Student: The target is an HTH merR-type domain-containing protein from Cyanophyceae.

Target sequence: MQETFFTSKQAAKITGCTLRQLQYWREKGVVVPVISGTGTGRSLYYSRSDLVELAVMEYWLSVGLSFDLARQSLKMLKDKEPEFFNPEKARRWMLAWNSKMRSLKLLEFDLEDAIASLKSGQPVIPLWLDAIHEELTKRLVG

Starting minibinder: MSVIERLARRAIENGFTITAILYLVLEAAEYIRKNGDDDDDDDDYEKIFERAEKADRRFKRILQQ

In silico complex, binder last:
């Protein structure tokens, strides 16, 4: 039976985040789980959609993005792909340098554009949501 | 061990960002395609690595904003 909601300990184990990261991101409003108020203590429950957000954040931090840039990039993803949590509709993206804006922007992944950017000395950070979902699925089963 | 693998290992050991390693691999692969994998080209591979190192420093500044 697949679980629909996950505790903080489960979410951390599945996504590779630390419990301190989960607490900090909740406090900053980046990924906000549901709070259960029954009983003696309050419990935090992450949805499957929340796990995808956590996995994306963890990925961006692991490849060198600051927290602020990762947070901004997650917001861009959610604005551009509202169904990012659905593995059947997962798209491939990249953060690429926009010279006019002097910032990284989230764009649909394009191999030739990525190569051209790298050859011109600009960074490219791929985000393949299908790969994110595949890894989450493996860790949920394991 | 191929030249590309040696360069990539060196970049990893020096803490390059993943995006700088991609740049390094693309530059080295293009060089080999045009010139062949010849040990006499050590000076050219060092120049390629130096460009990647400079790119890595810039990329780190961008990613850490």
């Amino acid at each position: 039976m697949q679980e629909t909601f996950f505790t903080s300990k489960q979410a951390a184990k599945i996504t590779g985040c630390t419990l301190r990261q989960l607490q900090y991101w909740r406090e900053k409003g980046v990924v906000v789980p549901v709070i259960s108020g029954t009983g003696t203590g309050r419990s935090l429950y992450y949805s499957r959609s929340d796990l995808v957000e956590l996995a994306v954040m963890e990925y961006w931090l692991s490849v060198g993005l600051s927290f602020d840039l990762a947070r901004q990039s997650l917001k861009m993803l959610k604005d551009k792909e509202p169904e990012f949590f659905n593995p059947e509709k997962a798209r491939r993206w990249m953060l690429a340098w926009n010279s006019k804006m002097r910032s990284l922007k989230l764009l649909e992944f394009d191999l030739e554009d990525a190569i051209a950017s790298l050859k011109s000395g600009q960074p490219v950070i791929p985000l393949w949501l299908d790969a994110i979902h595949e890894e989450l699925t493996k860790r949920l089963v394991g | 061990m191929s030249v590309i693998e040696r360069l990539a290992r060196r970049a990893i050991e020096n803490g390059f960002t993943i995006t700088a390693i991609l740049y390094l691999v693309l530059e080295a692969a293009e060089y080999i395609r045009k010139n062949g994998d010849d040990d006499d080209d050590d000076d050219d591979y060092e120049k390629i690595f130096e460009r990647a190192e400079k790119a890595d420093r810039r990329f780190k500044r961008i990613l850490q904003q």

All structures and binding effects here are computed predictions, not laboratory measurements.

What does the binder swap L63V do?

Tutor: It is expected to reduce affinity. In the binder's third helix, Leu63 rests against target Gly64, Leu65 and Ile125. Valine keeps Ile125 and a backbone hydrogen bond with target Ser66, but seems too short to reach the rest. The starting design remains the reference.

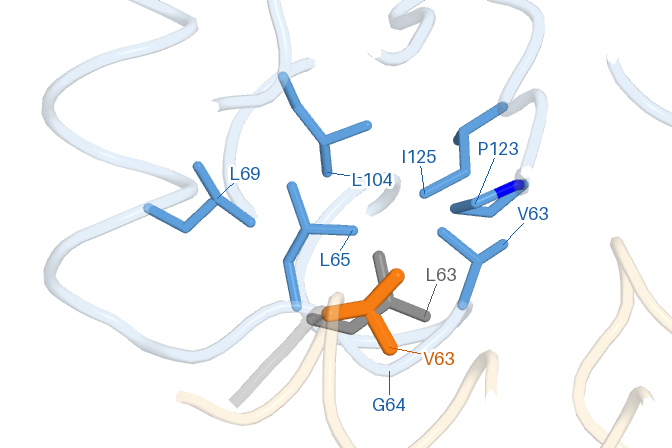
L63V, with the old side chain gray, the new one orange and target residues blue, including Gly64, Leu65 and Ile125. Each close-up shows one of several predicted models, with close polar atoms joined by dashes; the text goes by what most predictions agree on, which may be fewer bonds.

Student: What about A55K, in the same helix?

Tutor: This is predicted to boost binding, and the variant becomes the reference. Alanine has no steady partner, whereas lysine reaches target Gly121. Binder Tyr23 also shifts from target Leu118 to Gly121, and binder Arg58 gains a hydrogen bond to target Gln122, so a closer fit around that loop may explain the gain.

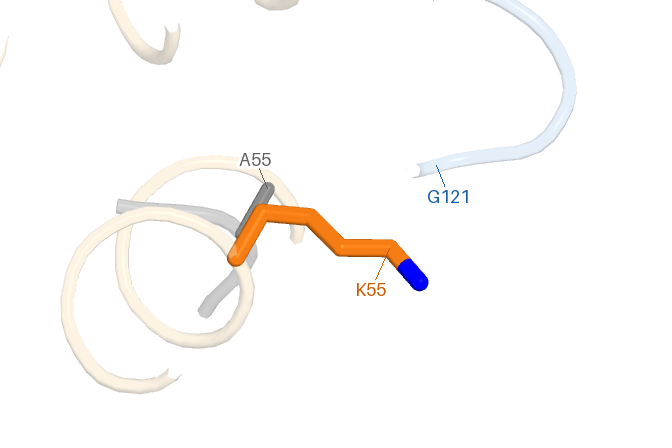
A55K beside target Gly121.

Student: And L63T?

Tutor: Threonine is expected to reduce affinity greatly. It still touches target Leu65 and hydrogen-bonds to the backbone of target Gly64, but both it and binder Thr19 lose target Ile125. A polar bond apparently cannot replace leucine's nonpolar bulk here.

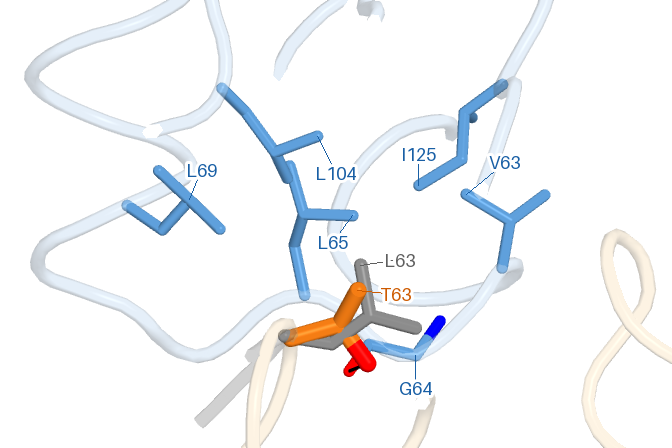
L63T near target Gly64, Leu65 and Ile125.

Student: What happens with S2T?

Tutor: Predicted binding is about the same, so serine stays. Neither residue makes steady target contact from this loop at the start of the binder.

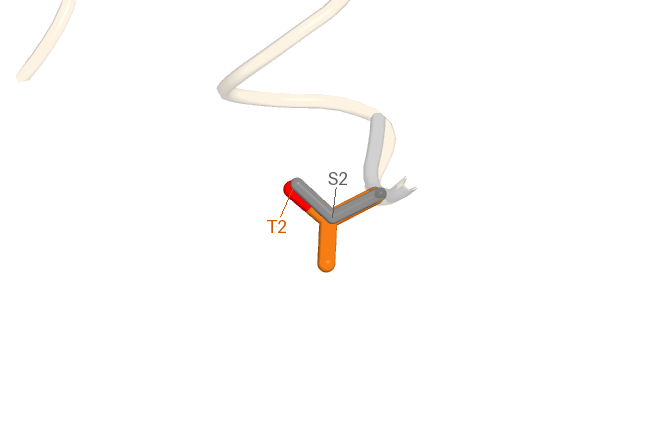
S2T, with no target residue close enough to show.

Student: How does F59L/I62V fare?

Tutor: The pair is predicted to diminish binding sharply. In the reference's third helix, Phe59 lies along target Gly121, Gln122 and Pro123, while Ile62 meets target Trp97, Leu104 and Pro123. The variant cannot be placed reliably. Smaller side chains may underfill this surface, but their separate effects are unknown.

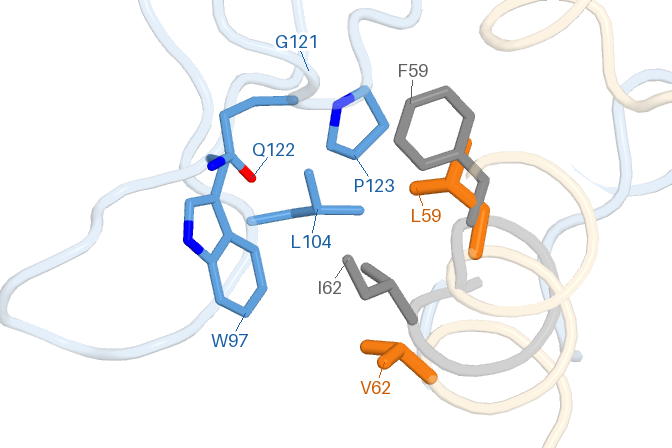
F59L/I62V laid onto the earlier pose, near target Trp97, Leu104 and Pro123.

Student: What does L63W do?

Tutor: It is expected to reduce affinity greatly, and no dependable bound arrangement emerges. Tryptophan may be too bulky for the space by target Leu65 and Ile125. Together with valine and threonine, it suggests that this site prefers leucine's size and shape.

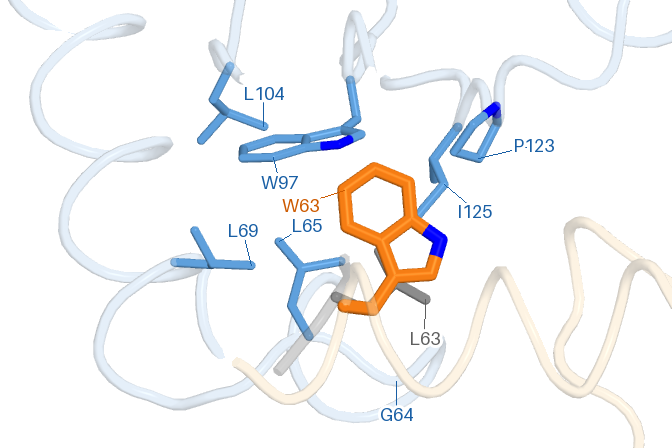
L63W among target Leu65, Leu69, Leu104 and Ile125.

Student: And R58H/I62Y?

Tutor: Together they are predicted to diminish binding severely. Histidine keeps arginine's hydrogen bond to the target Gly121 backbone but loses the one to Gln122. Tyrosine bonds to target Gln122 yet gives up Leu104, and binder Glu30 loses its salt bridge to target Lys119. A large ring with a polar tip may suit isoleucine's nonpolar site poorly, though either swap could be responsible.

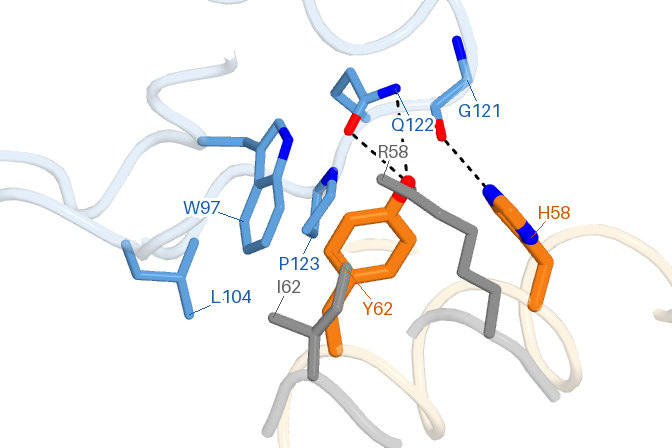
R58H/I62Y near target Trp97, Leu104, Gly121 and Gln122.

Student: What about T19W, in the binder's second helix?

Tutor: This swap is expected to reduce affinity by a wide margin. Threonine sits against target Pro123 and Ile125 while hydrogen-bonding to the Val124 backbone. Tryptophan spreads from target Pro123 to Pro126 but loses that bond. The target strand probably needs a partner for its polar backbone more than extra coverage.

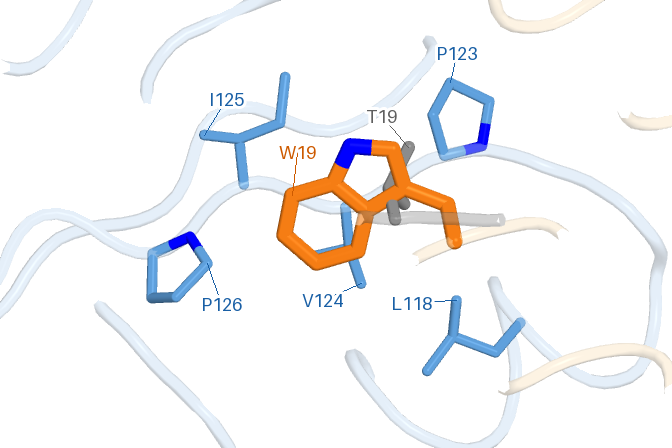
T19W beside target Pro123, Val124, Ile125 and Pro126.

Student: How does Q64S compare?

Tutor: Expected affinity hardly moves, and the swap is not kept. Either residue only grazes target Ser66 from the end of the third helix. Binder Glu30 loses its salt bridge here, hinting that the bridge is dispensable.

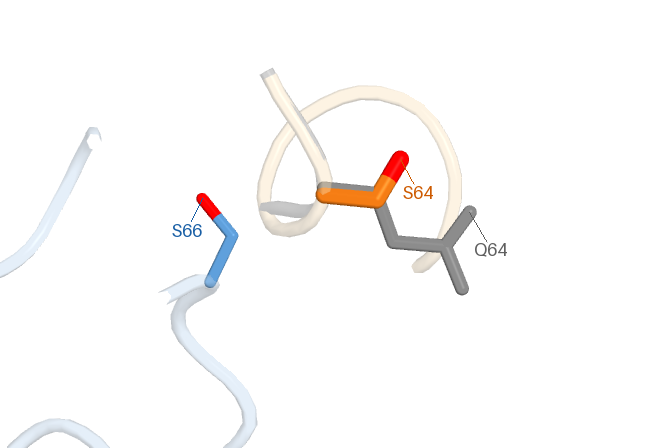
Q64S beside target Ser66.

Student: And E30D?

Tutor: Predicted binding is essentially unchanged, so the reference stands. Aspartate is shorter but carries the same negative charge, and it preserves the salt bridge from the second helix to target Lys119.

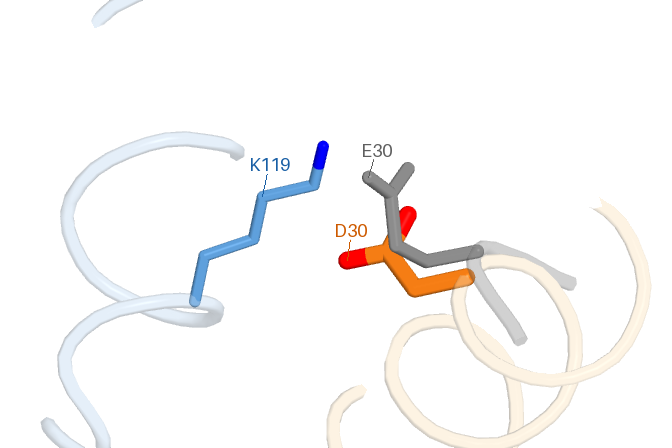
E30D beside target Lys119.

Student: What comes of K55T/R58Q?

Tutor: The variant is predicted to diminish binding. Both positions lose steady contact, removing lysine's touch on target Gly121 and arginine's hydrogen bonds to target Gly121 and Gln122. The shorter replacements plausibly cannot reach that loop, though the cost cannot be divided between them.

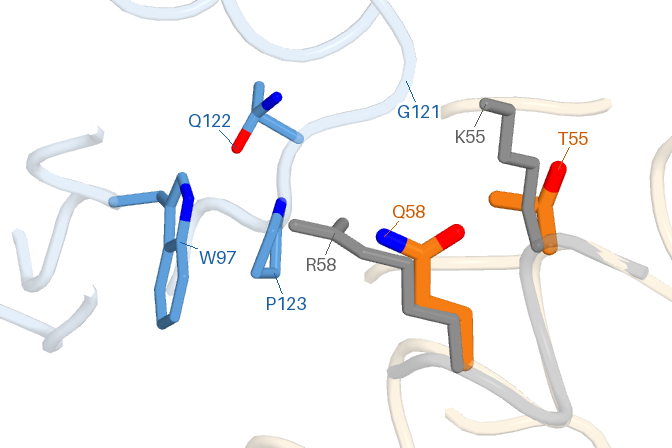
K55T/R58Q near target Trp97, Gly121, Gln122 and Pro123.

Student: What about R58P?

Tutor: Proline is expected to reduce affinity drastically, and the binder's position becomes uncertain. Arginine's bonding groups are gone, and proline, which lacks a backbone amide hydrogen, may also distort the helix carrying binder Phe59, Ile62 and Leu63.

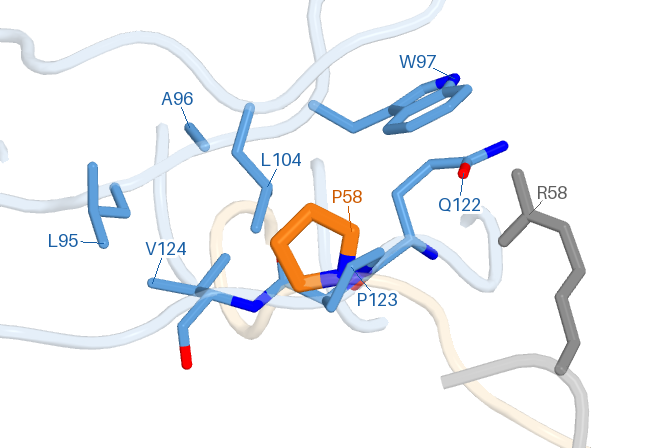
R58P laid onto the earlier pose, near target Trp97, Gln122 and Pro123.

Student: How does I12R/I18L fare?

Tutor: It is expected to enhance affinity, and both swaps join Lys55 in the new reference. In the second helix, Ile18 touches target Val63, while Leu18 also reaches target Tyr59. Neighbouring binder Leu22, Tyr23 and Leu26 pick up target Pro126, Leu118 and Ile115, respectively, although Tyr23 leaves Gly121. Position 12, in the first helix, has no steady contact before or after. Leucine may seat the second helix better on this nonpolar surface, but the swaps come together, so neither can take the credit.

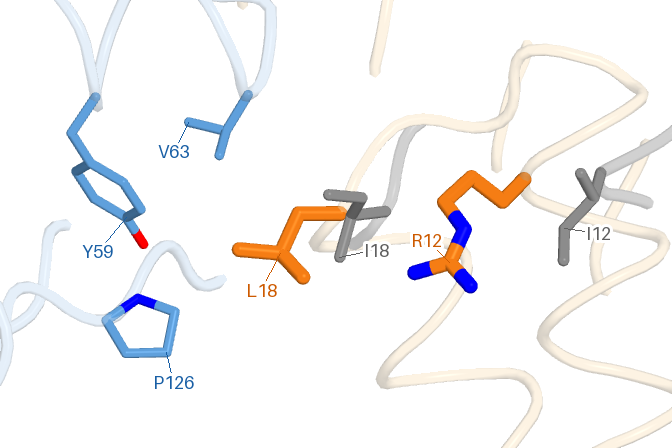
I12R/I18L with target Tyr59, Val63 and Pro126.

Student: And L18V?

Tutor: Valine is predicted to diminish binding. It keeps target Val63 but loses Tyr59, which suggests that leucine's extra reach is useful.

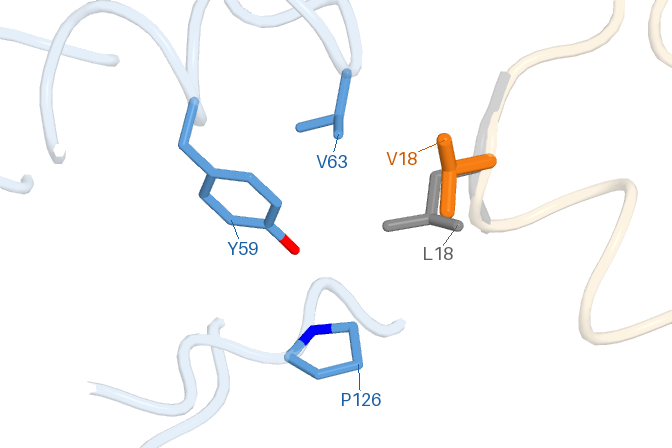
L18V near target Tyr59, Val63 and Pro126.

Student: What happens with L18F/F59S?

Tutor: This combination is expected to reduce affinity greatly, leaving no trustworthy placement. Phenylalanine might crowd leucine's spot by target Tyr59 and Val63, while serine removes the binder's ring from the target loop at Gly121 to Pro123. Either or both could matter.

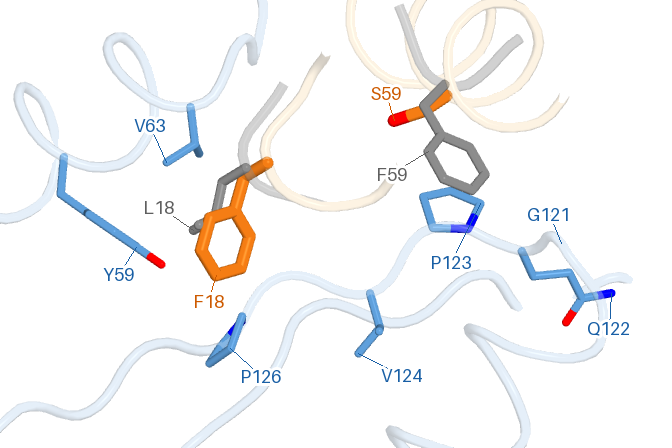
L18F/F59S with target Tyr59, Val63, Gly121 and Pro123.

Student: What does T17V do?

Tutor: It is predicted to boost binding and is carried into the reference. Threonine, in a binder loop, only brushes target Val63, and valine brushes both Val63 and Gly64. A methyl in place of a hydroxyl may suit that nonpolar edge, but such faint contacts explain little.

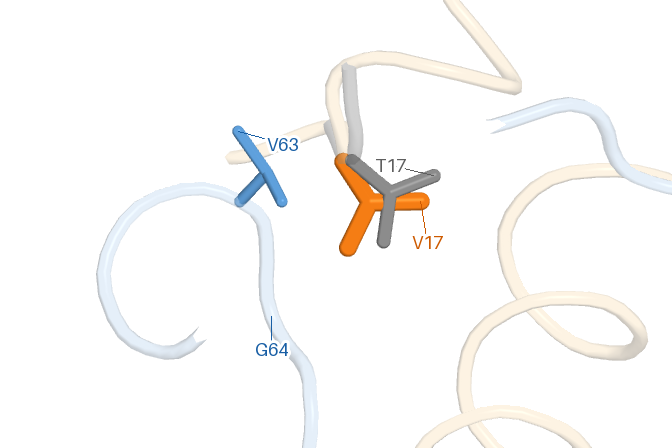
T17V beside target Val63 and Gly64.

Student: How about A20G/D37E?

Tutor: Expected affinity stays level, and neither swap is kept. Binder position 20 lies in the second helix and 37 in a loop, both without steady target contact before or after.

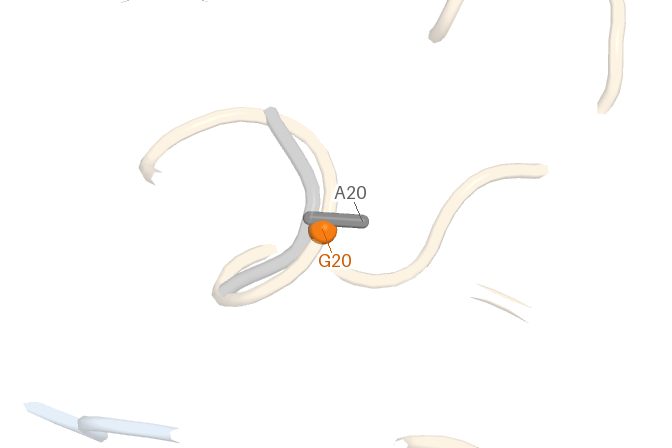
A20G, with no target residue near enough to draw.

Student: And T19A?

Tutor: Alanine is predicted to diminish binding sharply. It retains target Pro123 but loses Ile125 and the hydrogen bond to the Val124 backbone. Both a smaller and a larger replacement lose that bond and fare badly, which points to threonine's hydroxyl as important.

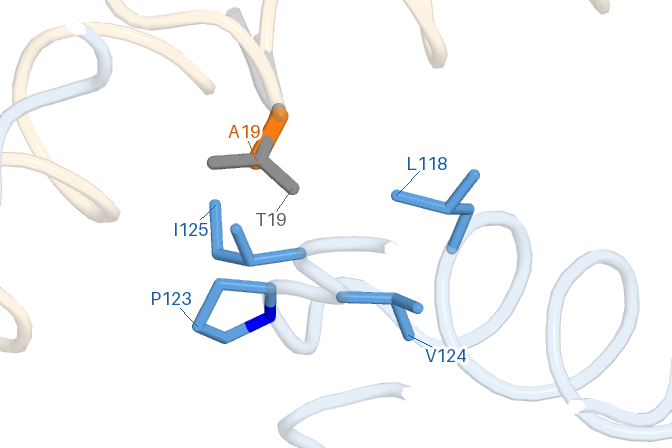
T19A near target Pro123, Val124 and Ile125.

Student: What about A20G alone?

Tutor: No appreciable change in binding is predicted, so alanine stays. Glycine can loosen a helix, but no cost shows at this position, where neither residue steadily touches the target.

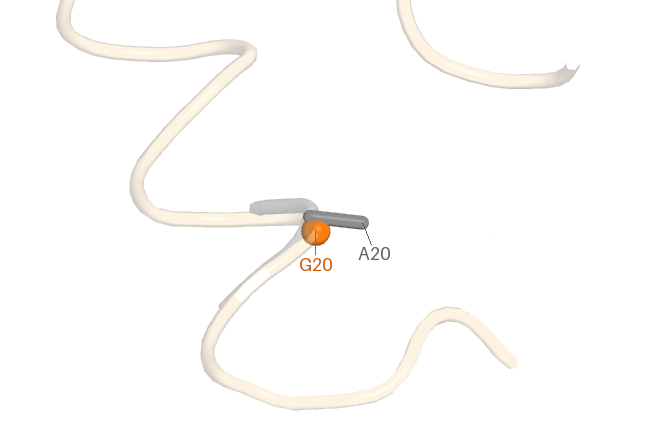
A20G, with no target residue within drawing range.

Student: Which design comes out best overall?

Tutor: The one carrying I12R/T17V/I18L/A55K, a combination expected to enhance affinity greatly over the start. Its interface is predicted with confidence.

Final sequence: MSVIERLARRARENGFVLTAILYLVLEAAEYIRKNGDDDDDDDDYEKIFERAEKKDRRFKRILQQ

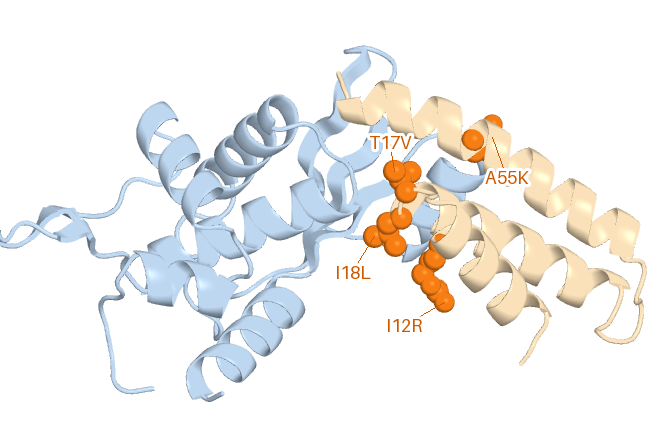
The final complex, with the target pale blue, the binder pale orange and side chains that differ from the start as orange spheres.

Student: So what does this target want from a binder?

Tutor: The predictions favor closely fitted nonpolar side chains around a small hydrogen-bonding residue, binder Thr19, which engages the target Val124 backbone. In the same helix, they favor leucine at 18 against target Val63, though its contact with target Tyr59 is absent from the final model. Binder Leu22, Tyr23 and Leu26 cover the area around target Leu118, but no swap tests them.

In the third helix, the preferred set is aromatic Phe59 on the target loop at Gly121 to Pro123, branched Ile62 against target Trp97 and Leu104, and Leu63 against target Leu65 and Ile125. The evidence for 59 and 62 comes only from paired swaps. Valine is favored at binder position 17, as are long, basic residues at 55 and 58, although those two are not among the final model's steady contacts. Either acidic residue serves at 30, opposite target Lys119.

The predictions argue against removing the hydroxyl at binder position 19, shortening Leu18, shrinking 59 and 62 together, putting proline at 58, or making 63 smaller, polar or much bulkier.